The target is a PadR family transcriptional regulator from an unclassified Rhodococcus, possibly one domain of it.

Target sequence: MAKQGRDTRGLARFGEPGLLVLLSLSGGAKHGYAITADVLEQTGLQLGPGTLYGALTKMVDLGLISPLPSDDRRRPYEITMSGREALTAQITTWSRIVDTGRTRLAPA

Starting binder sequence: SKEKMKMMDDAVYMVLDNSGKNQEELERDLKDAFDLILKVIKKAKGKERKELIKHFKDKKKEIKKELKKFNLEELYDKYEKLVDKIEAKN

In silico complex, binder last:
């Protein structure tokens, strides 16, 4: 129970742009437009460009993703091992929340 | 600082390069991109802030040329005034 949830607190919110970006990049390296398209397709949520690039910068700073070399504006990003660990931890947490909710909302 | 400058550019040009959007959607997305630029400049301090402000202003002609295609060049002027306020407060 202890201290491990604390390390992912900044990414703990369901629907947070960083989580959506990590989820998209777990499916393969891609550039910003492709991330936005993937998130829209998978979740129905539209990430604005400022929101997207704000999240990308934060996650690069945290070591959760890494920019790949590119000569143009379409720089791809890839998820790191730390990013995969953070995503997995967050999914585990949300899976427990979903399971609890389904149990409590089930018909008697 | 160089990565932040690239991010600022990428946010704006993503909108401008992929503009199958109607005017309202385009304006909304450009505002979101400029809001990011403003936040990045506000968080920076000292020499980095000055470099980021210089970078934003150096792009003025290029960005306004693109914005003119959509009748939105005044949007840059609005955000430049906000950046000027940040610069004046030092």
């Amino acid at each position: 129970m202890a201290k491990q949830g604390r390390d992912t607190r900044g990414l703990a919110r369901f629907g947070e742009p960083g989580l959506l970006v990590l989820l998209s990049l777990s499916g393969g390296a891609k550039h910003g437009y492709a991330i936005t398209a993937d998130v829209l397709e998978q979740t129905g949520l539209q990430l604005g460009p400022g929101t997207l690039y704000g999240a990308l910068t934060k996650m690069v700073d945290l070591g959760l993703i890494s920019p790949l070399p590119s000569d143009d504006r379409r720089r791809p990003y890839e998820i790191t091992m730390s990013g995969r660990e953070a995503l997995t931890a967050q999914i585990t947490t949300w899976s427990r929340i979903v399971d609890t909710g389904r149990t409590r909302l089930a018909p008697a | 600082s160089k990565e932040k400058m690239k991010m600022m550019d990428d946010a704006v040009y993503m909108v401008l390069d992929n503009s199958g959007k109607n005017q309202e959607e385009l304006e909304r997305d450009l505002k979101d991109a400029f809001d990011l630029i403003l936040k990045v400049i506000k968080k920076a301090k000292g020499k980095e802030r000055k470099e980021l402000i210089k970078h934003f202003k150096d792009k003025k002609k290029e960005i306004k040329k693109e914005l003119k295609k959509f009748n939105l060049e005044e949007l840059y002027d609005k955000y430049e005034k906000l950046v000027d306020k940040i610069e004046a407060k030092n």

All structures and binding effects described here are computed predictions, not measurements.

Step 1 makes E3D+D17S, and the variant is predicted to engage the target less strongly than the reference, initially the starting binder. In the binder's first helix, E3 forms a salt bridge with target R75, and D17 with target R73. Aspartate shortens the reach at position 3, and serine removes the charge at 17. The variant has no reliable pose, and either replacement could be responsible.

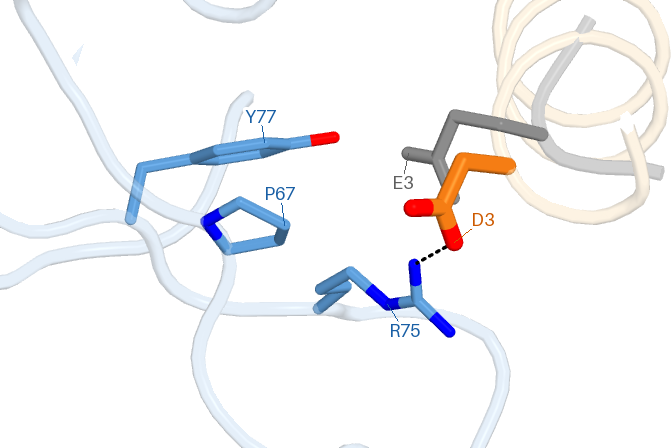
E3D near target P67, R75 and Y77, with the old side chain gray, the new one orange and target residues blue, as in all the close-ups. Only one of the repeated predictions is pictured each time, with dashes for its possible hydrogen bonds; the text counts only contacts that most of the models share.

Step 2 makes M7D, which according to the prediction leaves the binder worse at holding the target. Binder M7, in the first helix, lies against Y53 and T57 of a target helix. No dependable complex emerges, but a short, charged aspartate is probably a poor substitute for this nonpolar packing.

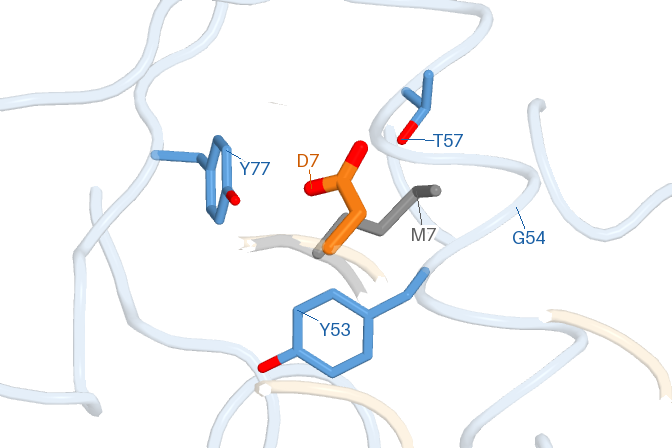
M7D overlaid on the earlier pose, with target Y53, G54, T57 and Y77.

Step 3 makes M7K+Y13R, which loses to the reference on predicted affinity. Lysine brings a charge to the Y53 and T57 patch, while arginine replaces a first-helix ring resting on target R73 and may repel that residue. The binding geometry is uncertain, and the two effects cannot be separated.

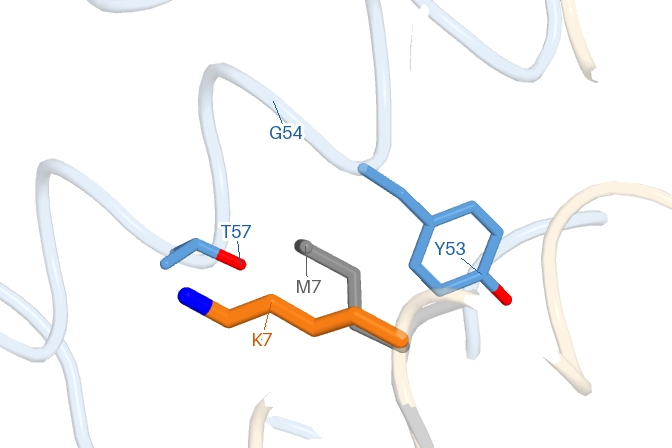
M7K overlaid on the earlier pose, with target Y53, G54 and T57.

Step 4 makes K6T+V15I, and judged against the reference, the modelled hold is looser. Binder K6 lies along target R75, despite their like charges, and hydrogen-bonds to the backbone of target D72; binder V15 touches target P49. Threonine may be too short, or isoleucine too bulky, but without a trustworthy pose neither explanation is established.

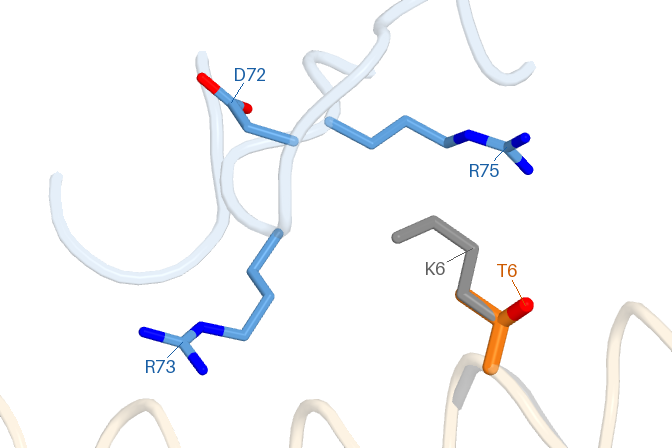
K6T overlaid on the earlier pose, with target D72, R73 and R75.

Step 5 makes M14K+D32R, and the variant is expected to bind less strongly than the reference. Binder M14 nestles among target Y33, T36, P49, L52 and Y53. Binder D32, in the second helix, hydrogen-bonds to the backbone of target G50 and T51. Lysine puts a charge in largely nonpolar surroundings, and arginine's side chain cannot accept those bonds. Either could explain why the model finds no convincing complex.

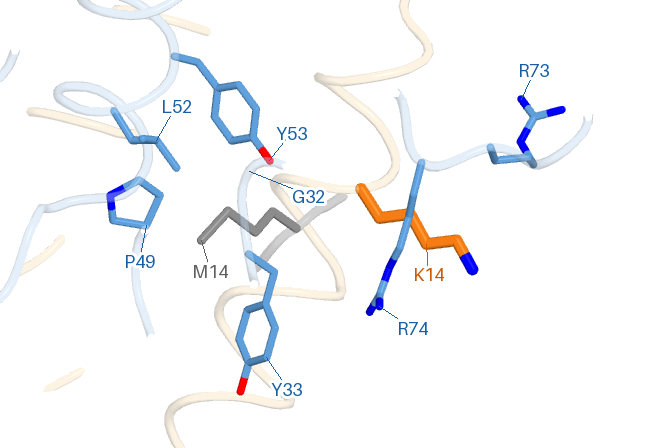
M14K with target G32, Y33, P49, L52, Y53, R73 and R74.

Step 6 makes A11E, which the prediction says weakens the binder's grip. The methyl group of binder A11, in the first helix, sits against target Y53. The variant's placement is unresolved, but glutamate plausibly adds too much bulk and charge for so close a contact.

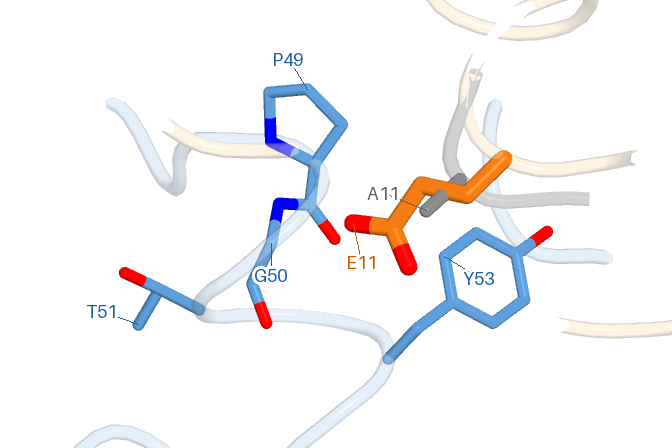
A11E overlaid on the earlier pose, with target P49, G50, T51 and Y53.

Step 7 makes M7F, and against the reference it loses on computed affinity. Phenylalanine keeps the position nonpolar, yet yields no reliable pose. Together with M7D, this suggests that shape matters as well as polarity: a rigid ring may not fit beside target Y53 and T57 where methionine does.

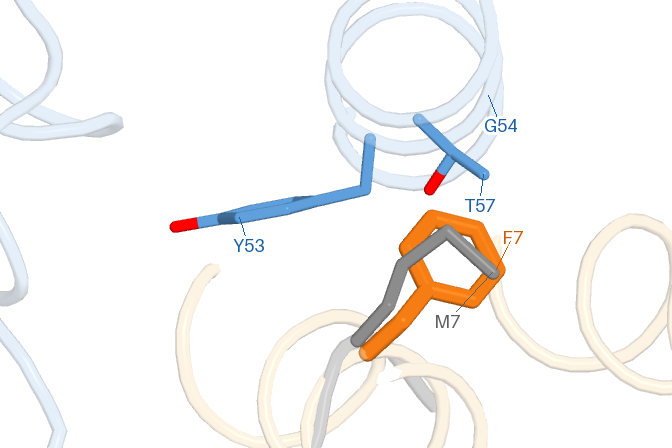
M7F overlaid on the earlier pose, with target Y53, G54 and T57.

Step 8 makes A11K, whose predicted hold is looser than that of the reference. Again the model cannot settle on a complex. Since long side chains of either charge fare poorly here, the likely problem is crowding or burial of a charge against target Y53, whatever its sign.

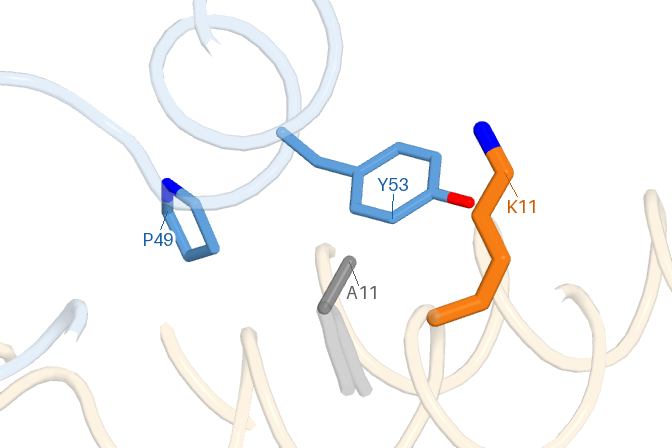
A11K with target P49 and Y53.

Step 9 makes L36Y, and the variant is predicted to engage the target far more strongly than the reference. Binder L36, in the second helix, contacts target G50 and Y53. Tyrosine keeps Y53, lies over G54 and hydrogen-bonds to T57. Glycine has no side chain, so G54 plausibly leaves room for a flat ring whose hydroxyl reaches a polar partner.

Nearby, binder M14 gains contact with target G32. Binder D32 shifts its packing from G50 to P49 and loses its backbone bond to T51. L36Y is carried forward as the new reference.

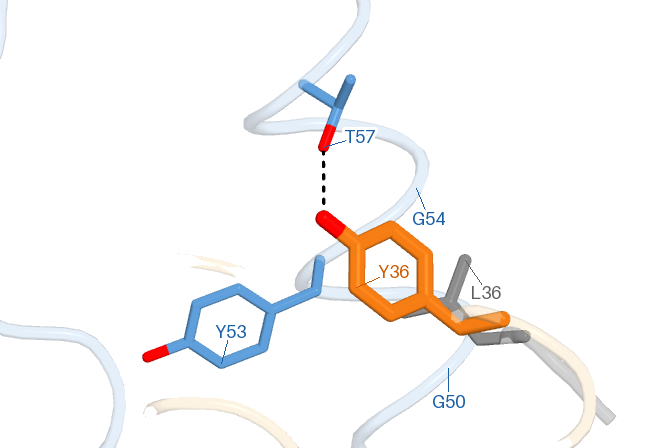
L36Y with target G50, Y53, G54 and T57.

Step 10 makes E3V+M7I, which according to the prediction makes the binder better at holding the target. In the current reference, binder E3 touches target P67 and pairs with R75, while M7 reaches Y53, L56, T57, V60 and Y77. V3 gives up the salt bridge and only grazes V60 and P67, and I7 rests on Y53 and V60.

Elsewhere, binder D10 gains packing on target R75 and a hydrogen bond to Y77, and binder E66 forms a salt bridge with R73, although M14 loses L52. The smaller side chains may let the binder settle into these polar contacts, but neither replacement can be credited alone. Both join the reference.

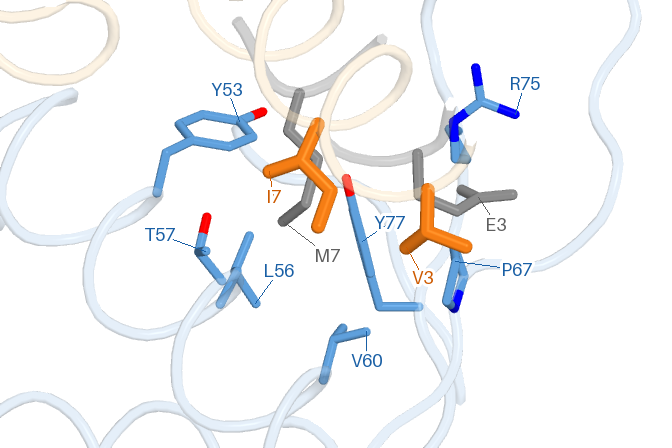
M7I and E3V with target Y53, L56, T57, V60, P67, R75 and Y77.

Step 11 makes I63W, which wins against the reference on predicted affinity. Position 63 lies in the binder's third helix, and neither isoleucine nor tryptophan touches the target consistently, so the contacts do not explain the gain. An effect on the binder's own packing is possible. The reference now includes W63.

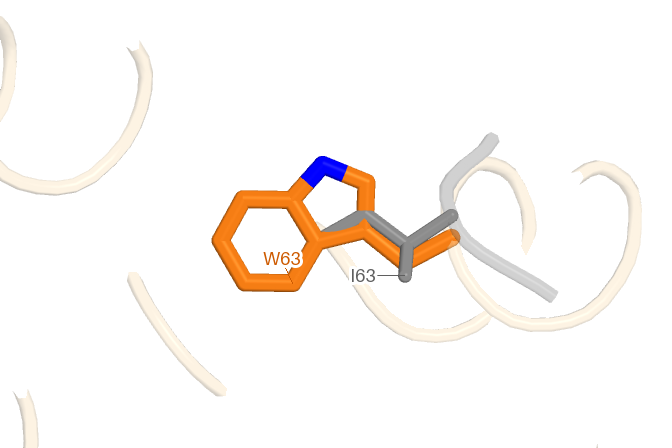
I63W, with no target residue near enough to draw.

Step 12 makes Y13L, and judged against the reference, the computed hold is looser. Both side chains lie against target R73, so the difference is not a lost partner. An aromatic face may suit arginine's flat, charged group better than leucine does.

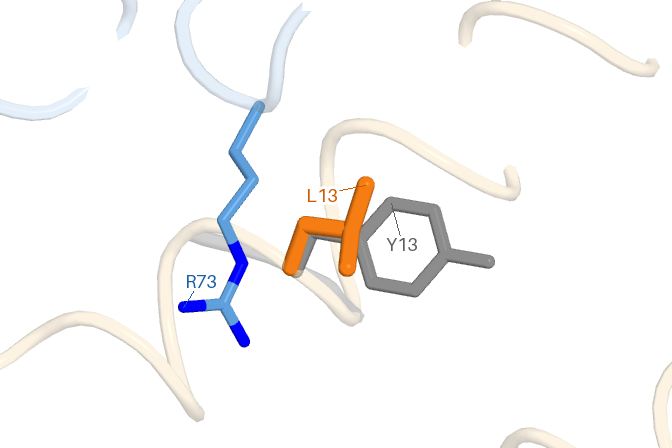
Y13L with target R73.

Step 13 makes E66K, and the variant is modelled as binding less strongly than the reference. The salt bridge from the binder's third helix to target R73 gives way to neighbouring positive charges. That reversal probably accounts for the loss, which binder M14's renewed contact with target L52 does not offset.

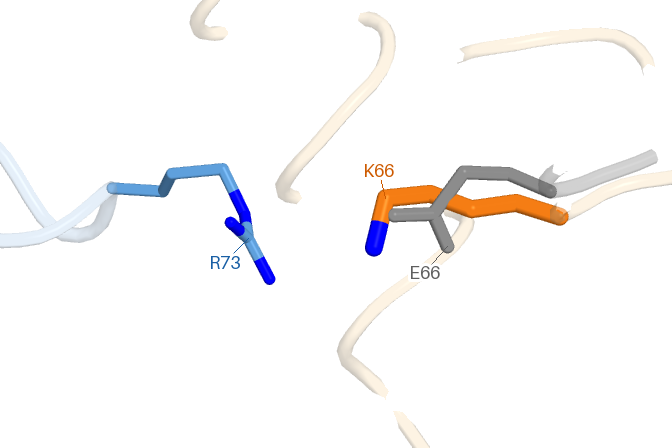
E66K with target R73.

Step 14 makes V3F+L16F, predicted to leave the binder far worse at holding the target. Both original residues sit at the fringe of the interface in the first helix, V3 brushing target V60 and P67, and L16 brushing R73. No credible pose remains. Either ring might crowd the interface or disturb the binder's helices; a light contact need not mean spare room.

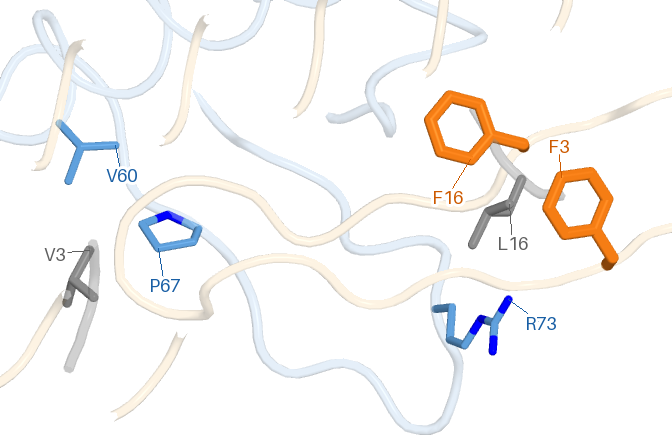
V3F and L16F overlaid on the earlier pose, with target V60, P67 and R73.

Step 15 makes K6E+I7L, which roughly ties with the reference on predicted affinity. Binder E6 keeps the packing on target R75 and turns a like-charge encounter into a salt bridge. I7, which in this reference touches target V60 and Y77, becomes a leucine touching Y53, T57 and Y77, and binder M14 regains L52. The replacements may each be neutral or may offset one another. The reference is unchanged.

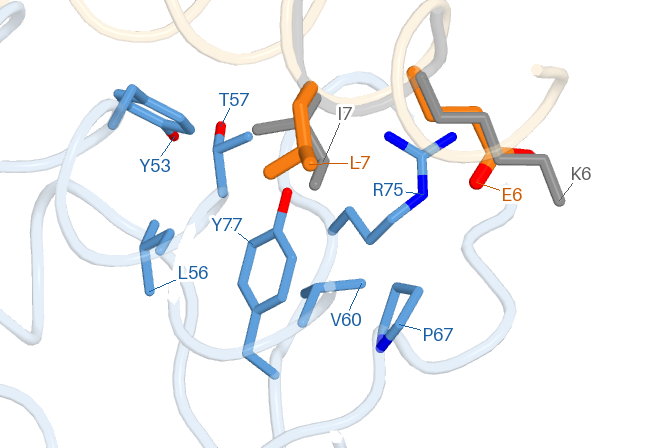
I7L and K6E with target Y53, L56, T57, V60, P67, R75 and Y77.

Step 16 makes D10A, and the predicted hold is far looser than that of the reference. Binder D10, in the first helix, packs against target Y53 and R75, forms a salt bridge with R75 and hydrogen-bonds to Y77. Alanine can make neither polar bond, and the variant has no dependable pose. This single replacement suggests that the carboxylate anchors the interface.

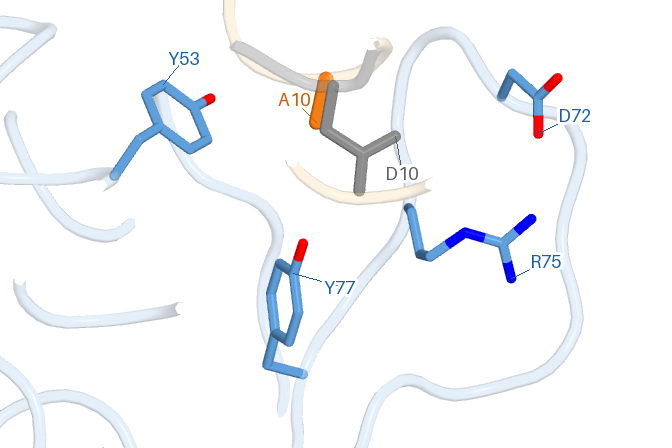
D10A with target Y53, D72, R75 and Y77.

Step 17 makes K4Q+N18Q, and the variant is expected to engage the target about as strongly as the reference. Binder position 4 trades a glancing contact with target D61 for one with T57. Position 18, in the loop after the first helix, stays against Y33, and binder M14 again picks up L52. These edge positions appear to tolerate glutamine, but the pair is not kept.

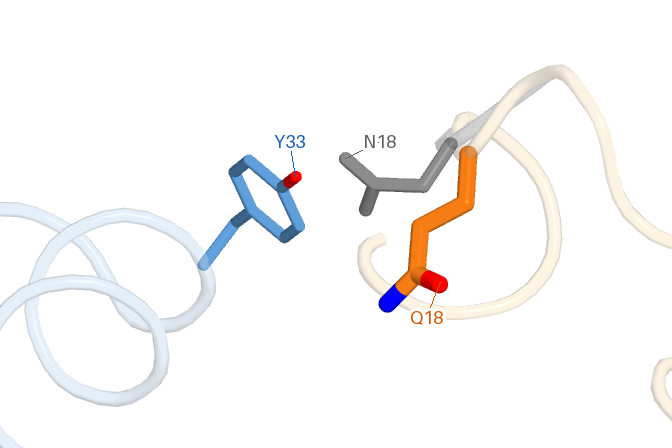
N18Q with target Y33.

The best design overall is that of step 11, carrying E3V+M7I+L36Y+I63W. It has a confidently modelled interface and is predicted to bind far better than the starting binder.

Final binder sequence: SKVKMKIMDDAVYMVLDNSGKNQEELERDLKDAFDYILKVIKKAKGKERKELIKHFKDKKKEWKKELKKFNLEELYDKYEKLVDKIEAKN

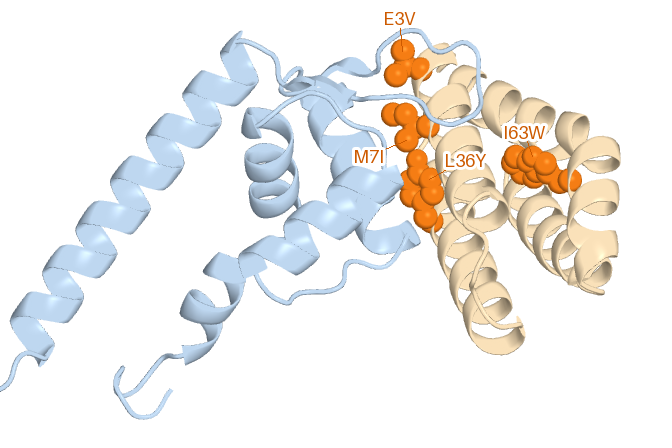
The final complex, with the target pale blue, the binder pale orange and side chains that differ from the start as orange spheres.

The predictions favor a binder that fits closely along the target helix running from P49 past Y53. The clearest gain comes from tyrosine at binder position 36, covering Y53 and G54 and bonding to T57. Position 11 favors small alanine over long, charged residues, and position 7 suits a nonpolar, nonaromatic side chain such as isoleucine. The best design also retains M14 between target Y33, P49 and Y53, and D32 at the G50 backbone, though these were tested only together.

At the target's arginine-bearing loop, the predictions favor acidic partners and an aromatic face: binder D10 for R75 and neighbouring Y77, and E66 and Y13 for R73, with D17 also in place. Tryptophan at binder position 63 helps without a steady target contact. The changes to avoid are removing the D10 carboxylate, placing a positive charge at 66, putting a charge at 7 or 11, and adding phenylalanine at 7 or at 3 and 16 together.